The binder covers a surface of an NAD(P)-binding domain-containing protein from Actinomycetes that comprises an exposed strand near the N-terminus, the helices on either side of it and several adjoining loops. All structures and binding outcomes described here are computed, not measured.

Target sequence: MGDVTDAVDVQHAAAGQDAAISAAVDLAVPAHDFFTSSSRALATGLAKAGVRRLVVVGVSSILPGASGAPLMDEPGFPDEYRSFCLGHAAGLDVLRACELDWVYVAPAGDFDHDGARTGRYRIAEHGDSASRIGYADFAIALLDEIEEPRRHHCTVSVE

Starting binder, a 93-residue minibinder: RRKIKRMKIRIYYFDDDDVEEEELDLPFDDDDDDDEVDVDVEIKIDKDNGIIIISMTISSPKGTLRILIFGTNDKGDSVDKLLLLLLLLLDDN

Here is the predicted structure of the unmutated complex.
Amino acid sequence: MGDVTDAVDVQHAAAGQDAAISAAVDLAVPAHDFFTSSSRALATGLAKAGVRRLVVVGVSSILPGASGAPLMDEPGFPDEYRSFCLGHAAGLDVLRACELDWVYVAPAGDFDHDGARTGRYRIAEHGDSASRIGYADFAIALLDEIEEPRRHHCTVSVE
Amino acid sequence: RRKIKRMKIRIYYFDDDDVEEEELDLPFDDDDDDDEVDVDVEIKIDKDNGIIIISMTISSPKGTLRILIFGTNDKGDSVDKLLLLLLLLLDDN
Repeated sequence: MGDVTDAVDVQHAAAGQDAAISAAVDLAVPAHDFFTSSSRALATGLAKAGVRRLVVVGVSSILPGASGAPLMDEPGFPDEYRSFCLGHAAGLDVLRACELDWVYVAPAGDFDHDGARTGRYRIAEHGDSASRIGYADFAIALLDEIEEPRRHHCTVSVE
Repeated sequence: RRKIKRMKIRIYYFDDDDVEEEELDLPFDDDDDDDEVDVDVEIKIDKDNGIIIISMTISSPKGTLRILIFGTNDKGDSVDKLLLLLLLLLDDN
């Protein structure tokens, strides 16, 4: 079976694929270690398999809000989530150093877990902790970046 | 938007090197439409560590697109629901 933190396993899984999406999380591992290890494994393993396009499902908390500061720095952000969010940020730093054609796609705020499909989304100018998007609409944004890549080596807030 | 003509899902469960297999064939009634696609999904679930690897192949007259997806299986795993909804929402309502 595959391990997303193991570059050889990533390479084997990626054989014959055109593109990759990563939404993997492992809460049993410190977030910094998991996201940096998985980002390194993706960068190496996908490249060796000839897969260049990588869409990473991200979190809004590390992206800038209206003030320009990350949403996790806004008043009322739960302290218990900070280490998880900083782990995501560390993984993103690894991606920024790699040569893959990556994009980090996050909701502008959070998922509406019960949200019905509308068939629409838009690219937000910044994060917004009150913004909500249903899973189905968010998935359309991911597929769009796979089928017709428009954003490269950047973060994207989607609503 | 794409309309799904046919979707086939195969799920492999791995447990201490044992392999269990399930197959779902979800036919949509098709009219021959140039925008329709076939979707083949292979899902590999590691029962011990909760890792999910999905290989999704979207086939149309214009070509084939193969997407690798890494996820994590846990109770109420929204990643699995997102991927299933994504497959269903490719079909134009």

In the starting model, the binder's fifth strand pairs through backbone hydrogen bonds with the target from Asp18 to Ala24. Each design is made from the incumbent, the best binder so far, and compared with it.

The first design has phenylalanine in place of binder Val79, a helix residue with no steady target contact. The variant is predicted to engage the target about as strongly as the starting binder, which remains the incumbent. Phe79 makes no steady contact either, so the added bulk probably contributes nothing to the interface.

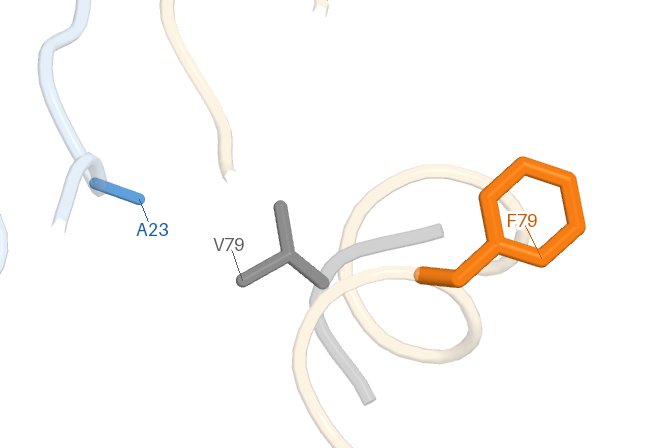
Phenylalanine in place of Val79 near target Ala23, with the old side chain gray, the new one orange and target residues blue. In every panel, a dashed line is a polar contact in that particular model; a bond that most other predictions lack is treated as absent in the text.

The second design has valine in place of binder Ile53, isoleucine in place of Lys81 and phenylalanine in place of Leu88. Ile53, in the fourth strand, rests against target Met1 and Gly2; the two helix residues have no steady contacts. Following these substitutions, the binder is expected to bind more tightly and becomes the incumbent. Val53 retains only Gly2, but Ile81 meets target Val57, Phe111 and Tyr135, and Phe88 reaches target Arg117, Ile140 and Leu143. Binder Asp77 and Ser78 also gain hydrogen bonds to the target. Seating the helix on a largely nonpolar surface plausibly explains the gain, although no substitution is isolated.

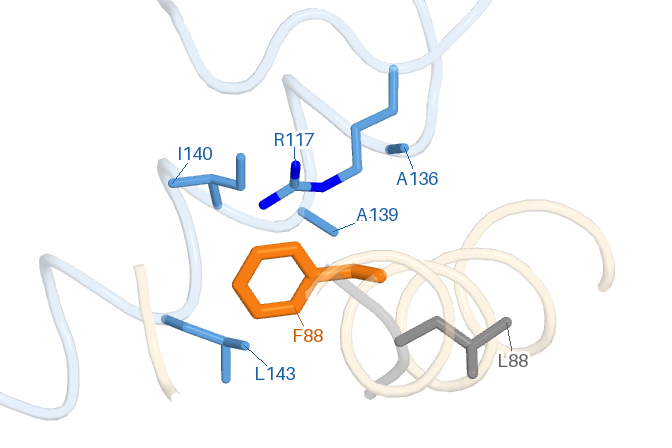
Phenylalanine in place of Leu88 among target Arg117, Ile140 and Leu143, with the old binder laid onto the new pose.

The third design has methionine in place of binder Asp46, which lies in the third strand against target Met1. Predicted binding is looser, and the incumbent stands. Met46 only grazes target Met1, and binder Phe14 loses its contact with that residue. The longer side chain may disturb the packing around the target's N-terminus.

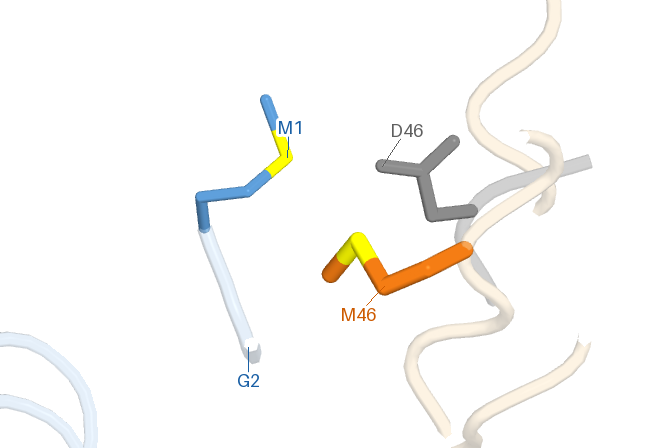
Methionine in place of Asp46 beside target Met1 and Gly2.

The fourth design has aspartate in place of binder Phe88, whose ring contacts target Arg117, Ile140 and Leu143. Taken on its own, the substitution appears roughly neutral for predicted binding and is not retained. Asp88 touches only Ile140, while binder Arg1 gains a salt bridge to target Glu147. The ring thus seems dispensable, and is unlikely to account alone for the second design's gain.

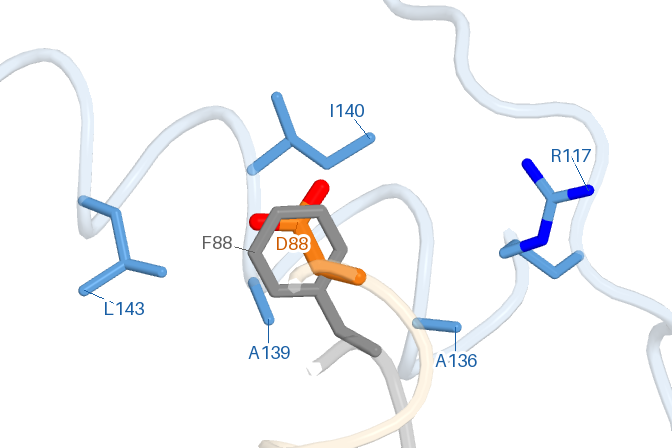
Aspartate in place of Phe88 near target Arg117, Ile140 and Leu143.

The fifth design has glutamate in place of binder Asp92, a loop residue that forms a salt bridge with target Arg117. The substitution makes the binder no different in modelled binding, and the incumbent stays. Glu92 has no steady contact, and binder Asp77 loses target Phe111. The salt bridge probably adds little, as is common for exposed ion pairs near a chain end.

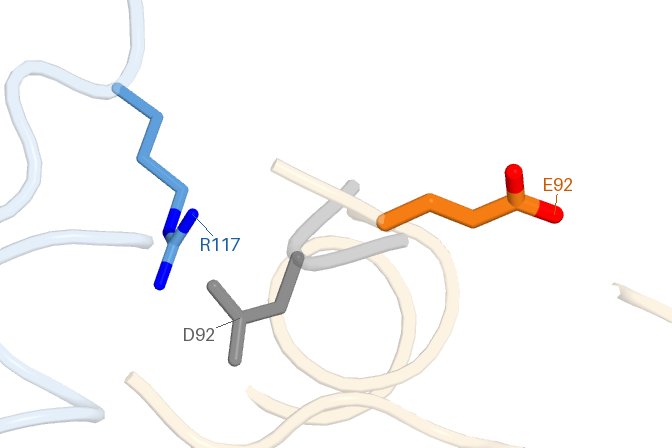
Glutamate in place of Asp92 near target Arg117.

The sixth design has glutamate in place of binder Arg66, alanine in place of Leu68 and phenylalanine in place of Leu84. Arg66 lies against target Gln17 and pairs its backbone with Asp18 and Ala19. Leu68 contacts target Ala13, Ala14, Gln17 and Ala20 and pairs with Ala19 and Ile21, while Leu84 touches target Tyr135 and Ala136. The variant is predicted to engage the target far less strongly and is set aside. The pose changes: Glu66 and Ala68 make no steady contacts, and Phe84 forms a backbone hydrogen bond with target Ala23. The original strand pairing appears lost, but the cause cannot be assigned to one substitution.

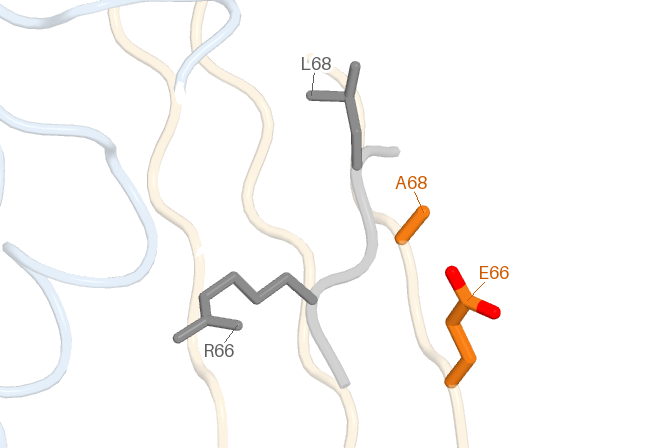
Alanine in place of Leu68 and glutamate in place of Arg66, with the old binder laid onto the new pose and no target residue close enough to draw.

The seventh design has tyrosine in place of both binder Arg66 and Leu68, which pair with the target strand and share a contact with its Gln17. Following these substitutions, the binder is expected to bind far less tightly, so the incumbent stands. No reliable pose emerges. Neighboring aromatic rings on one face of the strand may crowd the target, although either could be responsible.

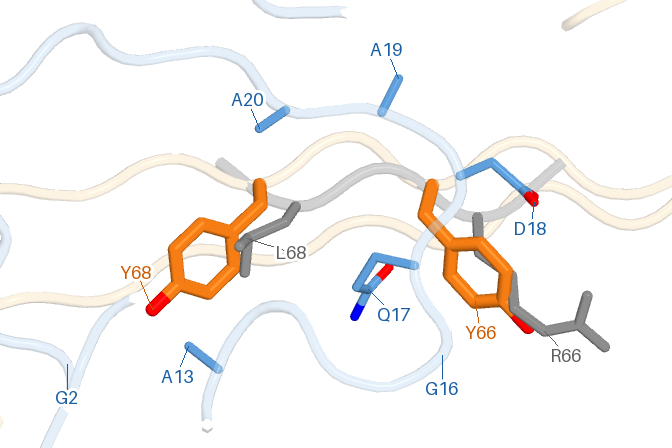
Tyrosine in place of Arg66 and Leu68, laid onto the earlier pose near target Ala13, Gln17, Asp18 and Ala20.

The eighth design has alanine in place of binder Phe70, whose ring sits among target Val4, Val10, Ala13 and Leu42 while its backbone bonds to Ile21, Ala23 and Ala24. Predicted binding is far looser, and the substitution is dropped. Ala70 keeps the backbone bonds but loses the side-chain packing, and binder Lys44, Val53 and Asp77 also lose contacts. Strand pairing alone thus seems insufficient; the ring probably anchors the binder by filling a hydrophobic pocket.

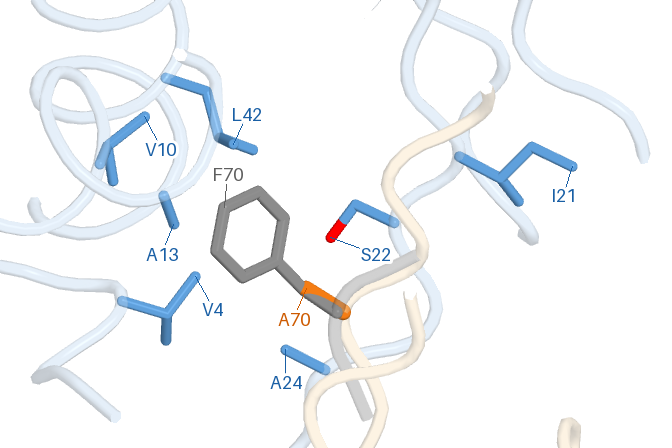
Alanine in place of Phe70 among target Val4, Val10, Ala13 and Leu42.

The ninth design has asparagine in place of binder Val53, which touches target Gly2, and isoleucine in place of Arg66, which adjoins target Gln17 to Ala19. Together they appear to disfavor binding strongly in the prediction, and neither is kept. Without a dependable pose, contacts offer no explanation. Asparagine may destabilize the binder's sheet, or branched isoleucine may fit poorly beside target Gln17.

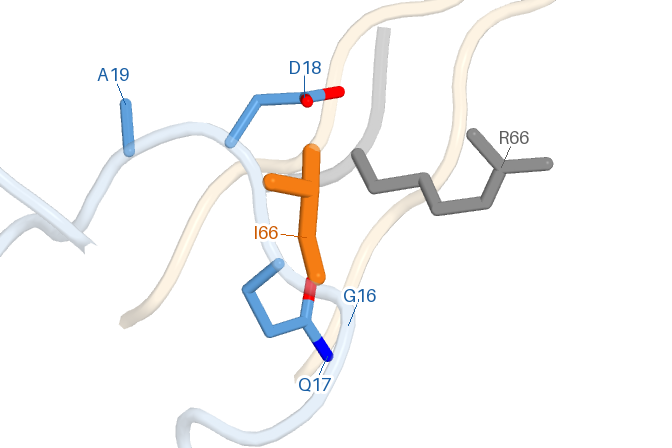
Isoleucine in place of Arg66, laid onto the earlier pose beside target Gly16 to Ala19.

The tenth design has alanine in place of binder Leu84, which contacts target Tyr135 and Ala136. The substitution makes the binder better in modelled binding, and this design becomes the incumbent. Ala84 keeps Tyr135. Binder Asp77 now also packs against target Tyr135, though it nears the like-charged Asp110; binder Thr72 gains target Ala24, and Leu65 loses target Ile146 and Glu147. A small side chain with high helix propensity may let the helix settle more comfortably against the target.

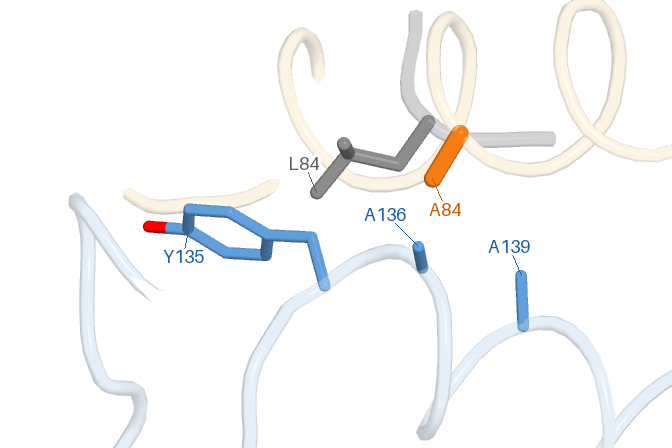
Alanine in place of Leu84 beside target Tyr135, Ala136 and Ala139.

The eleventh design has glycine in place of binder Asp80 and valine in place of Ala84, both helix residues touching target Tyr135. The variant is predicted to engage the target far less strongly and is discarded. Its pose is uncertain. Flexible glycine and branched valine both tend to weaken helices, and valine also adds bulk, so either or both could contribute.

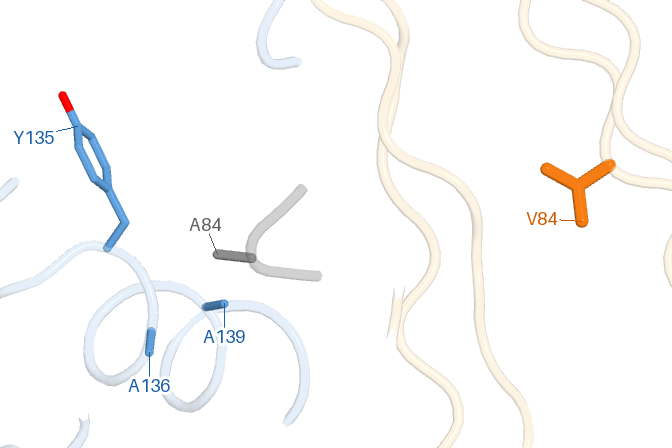
Valine in place of Ala84, laid onto the earlier pose beside target Tyr135, Ala136 and Ala139.

The twelfth design has valine in place of binder Phe70, the occupant of the pocket around target Val10 and Leu42, and leucine in place of Ala84, next to target Tyr135. Following these substitutions, the binder is expected to bind less tightly, and the incumbent stays. Val70 packs only against target Val4 and loses the backbone bond to Ala24, while Leu84 touches Tyr135. An underfilled pocket and the reversal of the earlier gain at position 84 are both plausible causes.

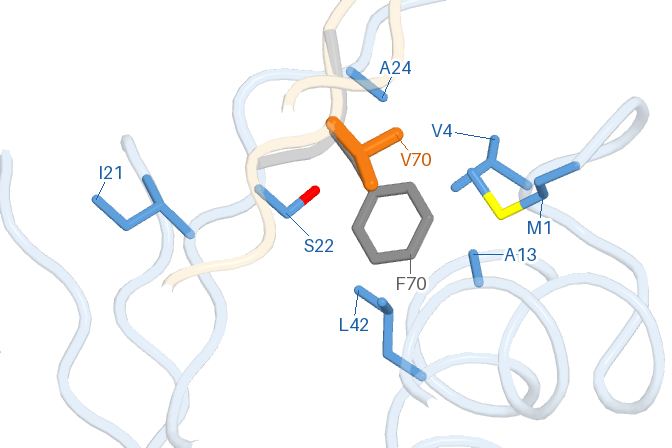
Valine in place of Phe70 among target Val4, Ala13, Ile21 and Leu42.

The thirteenth design has glutamine in place of binder Arg66, beside target Gln17, and tyrosine in place of Asp77, which contacts target Phe111 and hydrogen-bonds to Tyr135 near Asp110. Predicted binding is much like that of the incumbent, which stands. Gln66 preserves the strand pairing and adds a hydrogen bond to the backbone of target Gly16, suggesting that a positive charge is not essential here. Tyr77 contacts target Val25, Val57 and Phe111 and hydrogen-bonds to target His88. Losing Tyr135 may offset these gains and the relief of charge repulsion.

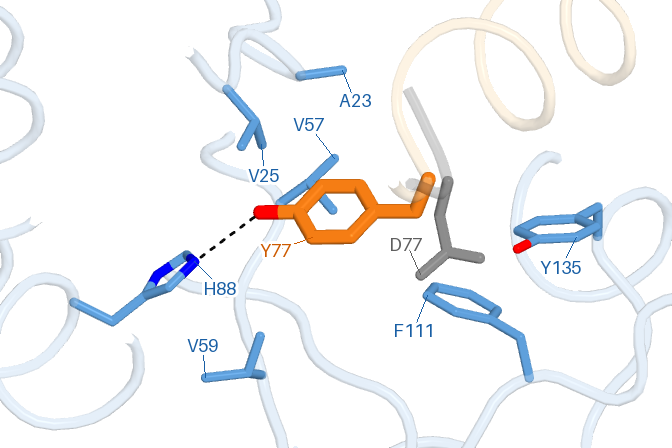
Tyrosine in place of Asp77 among target Val25, Val57, His88, Phe111 and Tyr135.

The fourteenth design has threonine in place of binder Ser55, serine in place of Thr72 and glutamate in place of Asp77. Ser55 hydrogen-bonds to target Gln17, Thr72 contacts target Ala24 and Val25, and Asp77 sits by target Asp110, Phe111 and Tyr135. Together the substitutions appear neutral for predicted binding and are not carried forward. Thr55 only brushes Gln17, Ser72 keeps a hydrogen bond to the Val25 backbone, and Glu77 retains its packing and like-charge neighbor but not the hydrogen bond to Tyr135. These conservative exchanges probably preserve most of what matters.

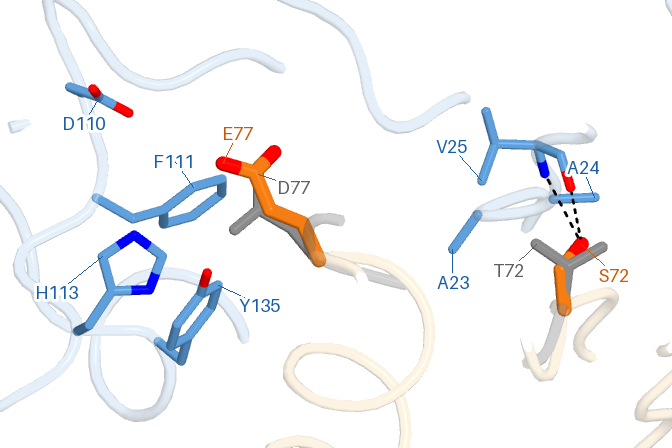
Glutamate in place of Asp77 and serine in place of Thr72 near target Val25, Asp110, Phe111 and Tyr135.

The fifteenth design has asparagine in place of binder Ser55, the hydrogen-bond partner of target Gln17. The substitution leaves modelled binding about the same, and the incumbent stays. Asn55 makes only glancing contact with target Ala13 and Gln17. As with threonine, losing the hydrogen bond seems to cost little.

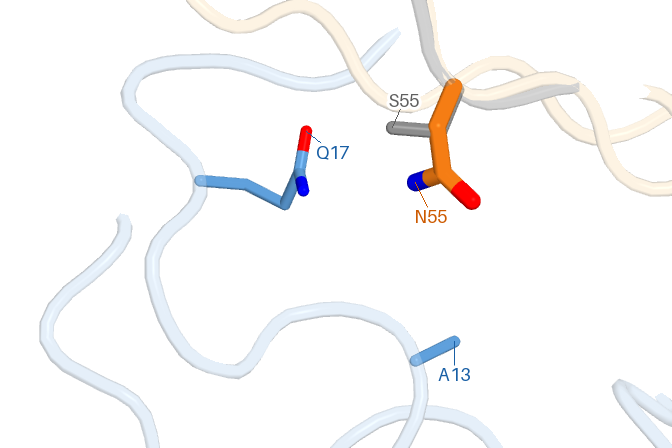
Asparagine in place of Ser55 near target Ala13 and Gln17.

The sixteenth design has tyrosine in place of binder Phe14, a first-strand residue against target Met1, and asparagine in place of Asp80, against target Tyr135. The variant is predicted to engage the target more strongly and becomes the incumbent. Both positions keep their partners, while binder Asp74 gains target Val25 and Thr72 loses target Ala24. These small shifts do not explain the result. Removing a negative charge near an acidic target might help, but the tyrosine could equally be responsible.

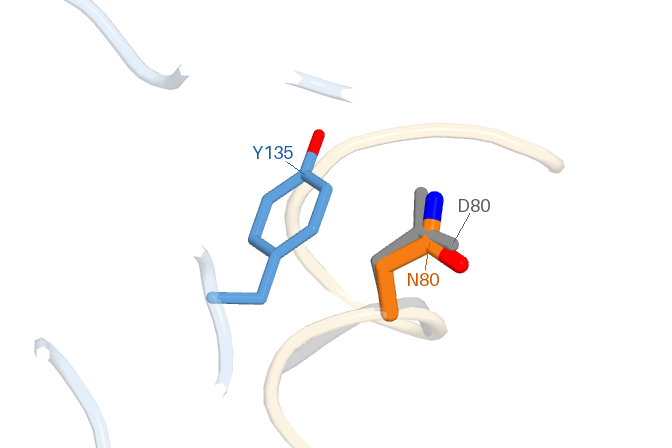
Asparagine in place of Asp80 beside target Tyr135.

The seventeenth design has leucine in place of binder Arg66, beside target Gln17, and tyrosine in place of Leu68, against target Ala13, Ala14, Gln17 and Ala20. Following these substitutions, the binder is expected to bind far less tightly, and neither is retained. No trustworthy pose is found. Tyr68 recurs from the seventh design and may be too large for this shallow surface, but the loss of a long polar side chain at position 66 fits both results too.

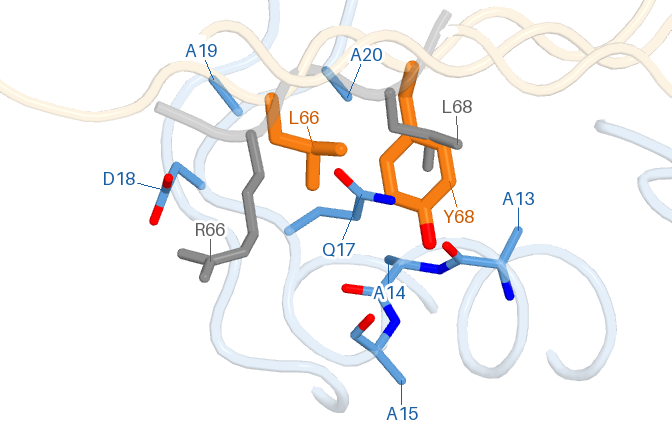
Tyrosine in place of Leu68 and leucine in place of Arg66, laid onto the earlier pose near target Ala13, Ala14, Gln17 and Ala20.

The best binder overall is the sixteenth design, with a confidently modelled interface and far better predicted binding than the start. It carries Val53, Ile81 and Phe88 from the second design, Ala84 from the tenth, and its own Tyr14 and Asn80.

Final binder sequence: RRKIKRMKIRIYYYDDDDVEEEELDLPFDDDDDDDEVDVDVEIKIDKDNGIIVISMTISSPKGTLRILIFGTNDKGDSVNILLALLLFLLDDN

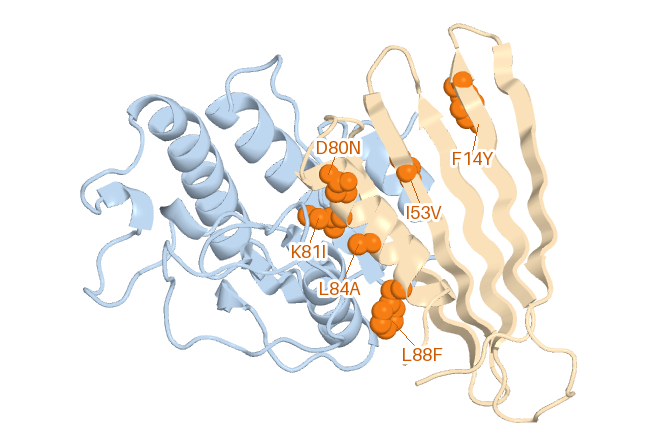
The final complex, with the target pale blue, the binder pale orange and the side chains that differ from the start as orange spheres.

For this target, the predictions favor a binder strand paired with target Asp18 to Ala24 and anchored by a large hydrophobic side chain, here Phe70, in the pocket formed by target Val4, Val10, Ala13 and Leu42. They also favor keeping leucine at binder position 68 and arginine or glutamine at 66, although neither position is tested alone. On the binder's helix, the preferred combination is nonpolar Ile81 against target Val57, Phe111 and Tyr135, with small Ala84 and neutral Asn80 beside Tyr135; only the alanine's benefit is isolated. Binder positions 55, 77, 79, 88 and 92 appear tolerant of the substitutions tried. The predictions argue against shrinking Phe70, placing methionine at position 46, replacing Arg66 and Leu68 together, and combining helix-weakening residues at positions 80 and 84.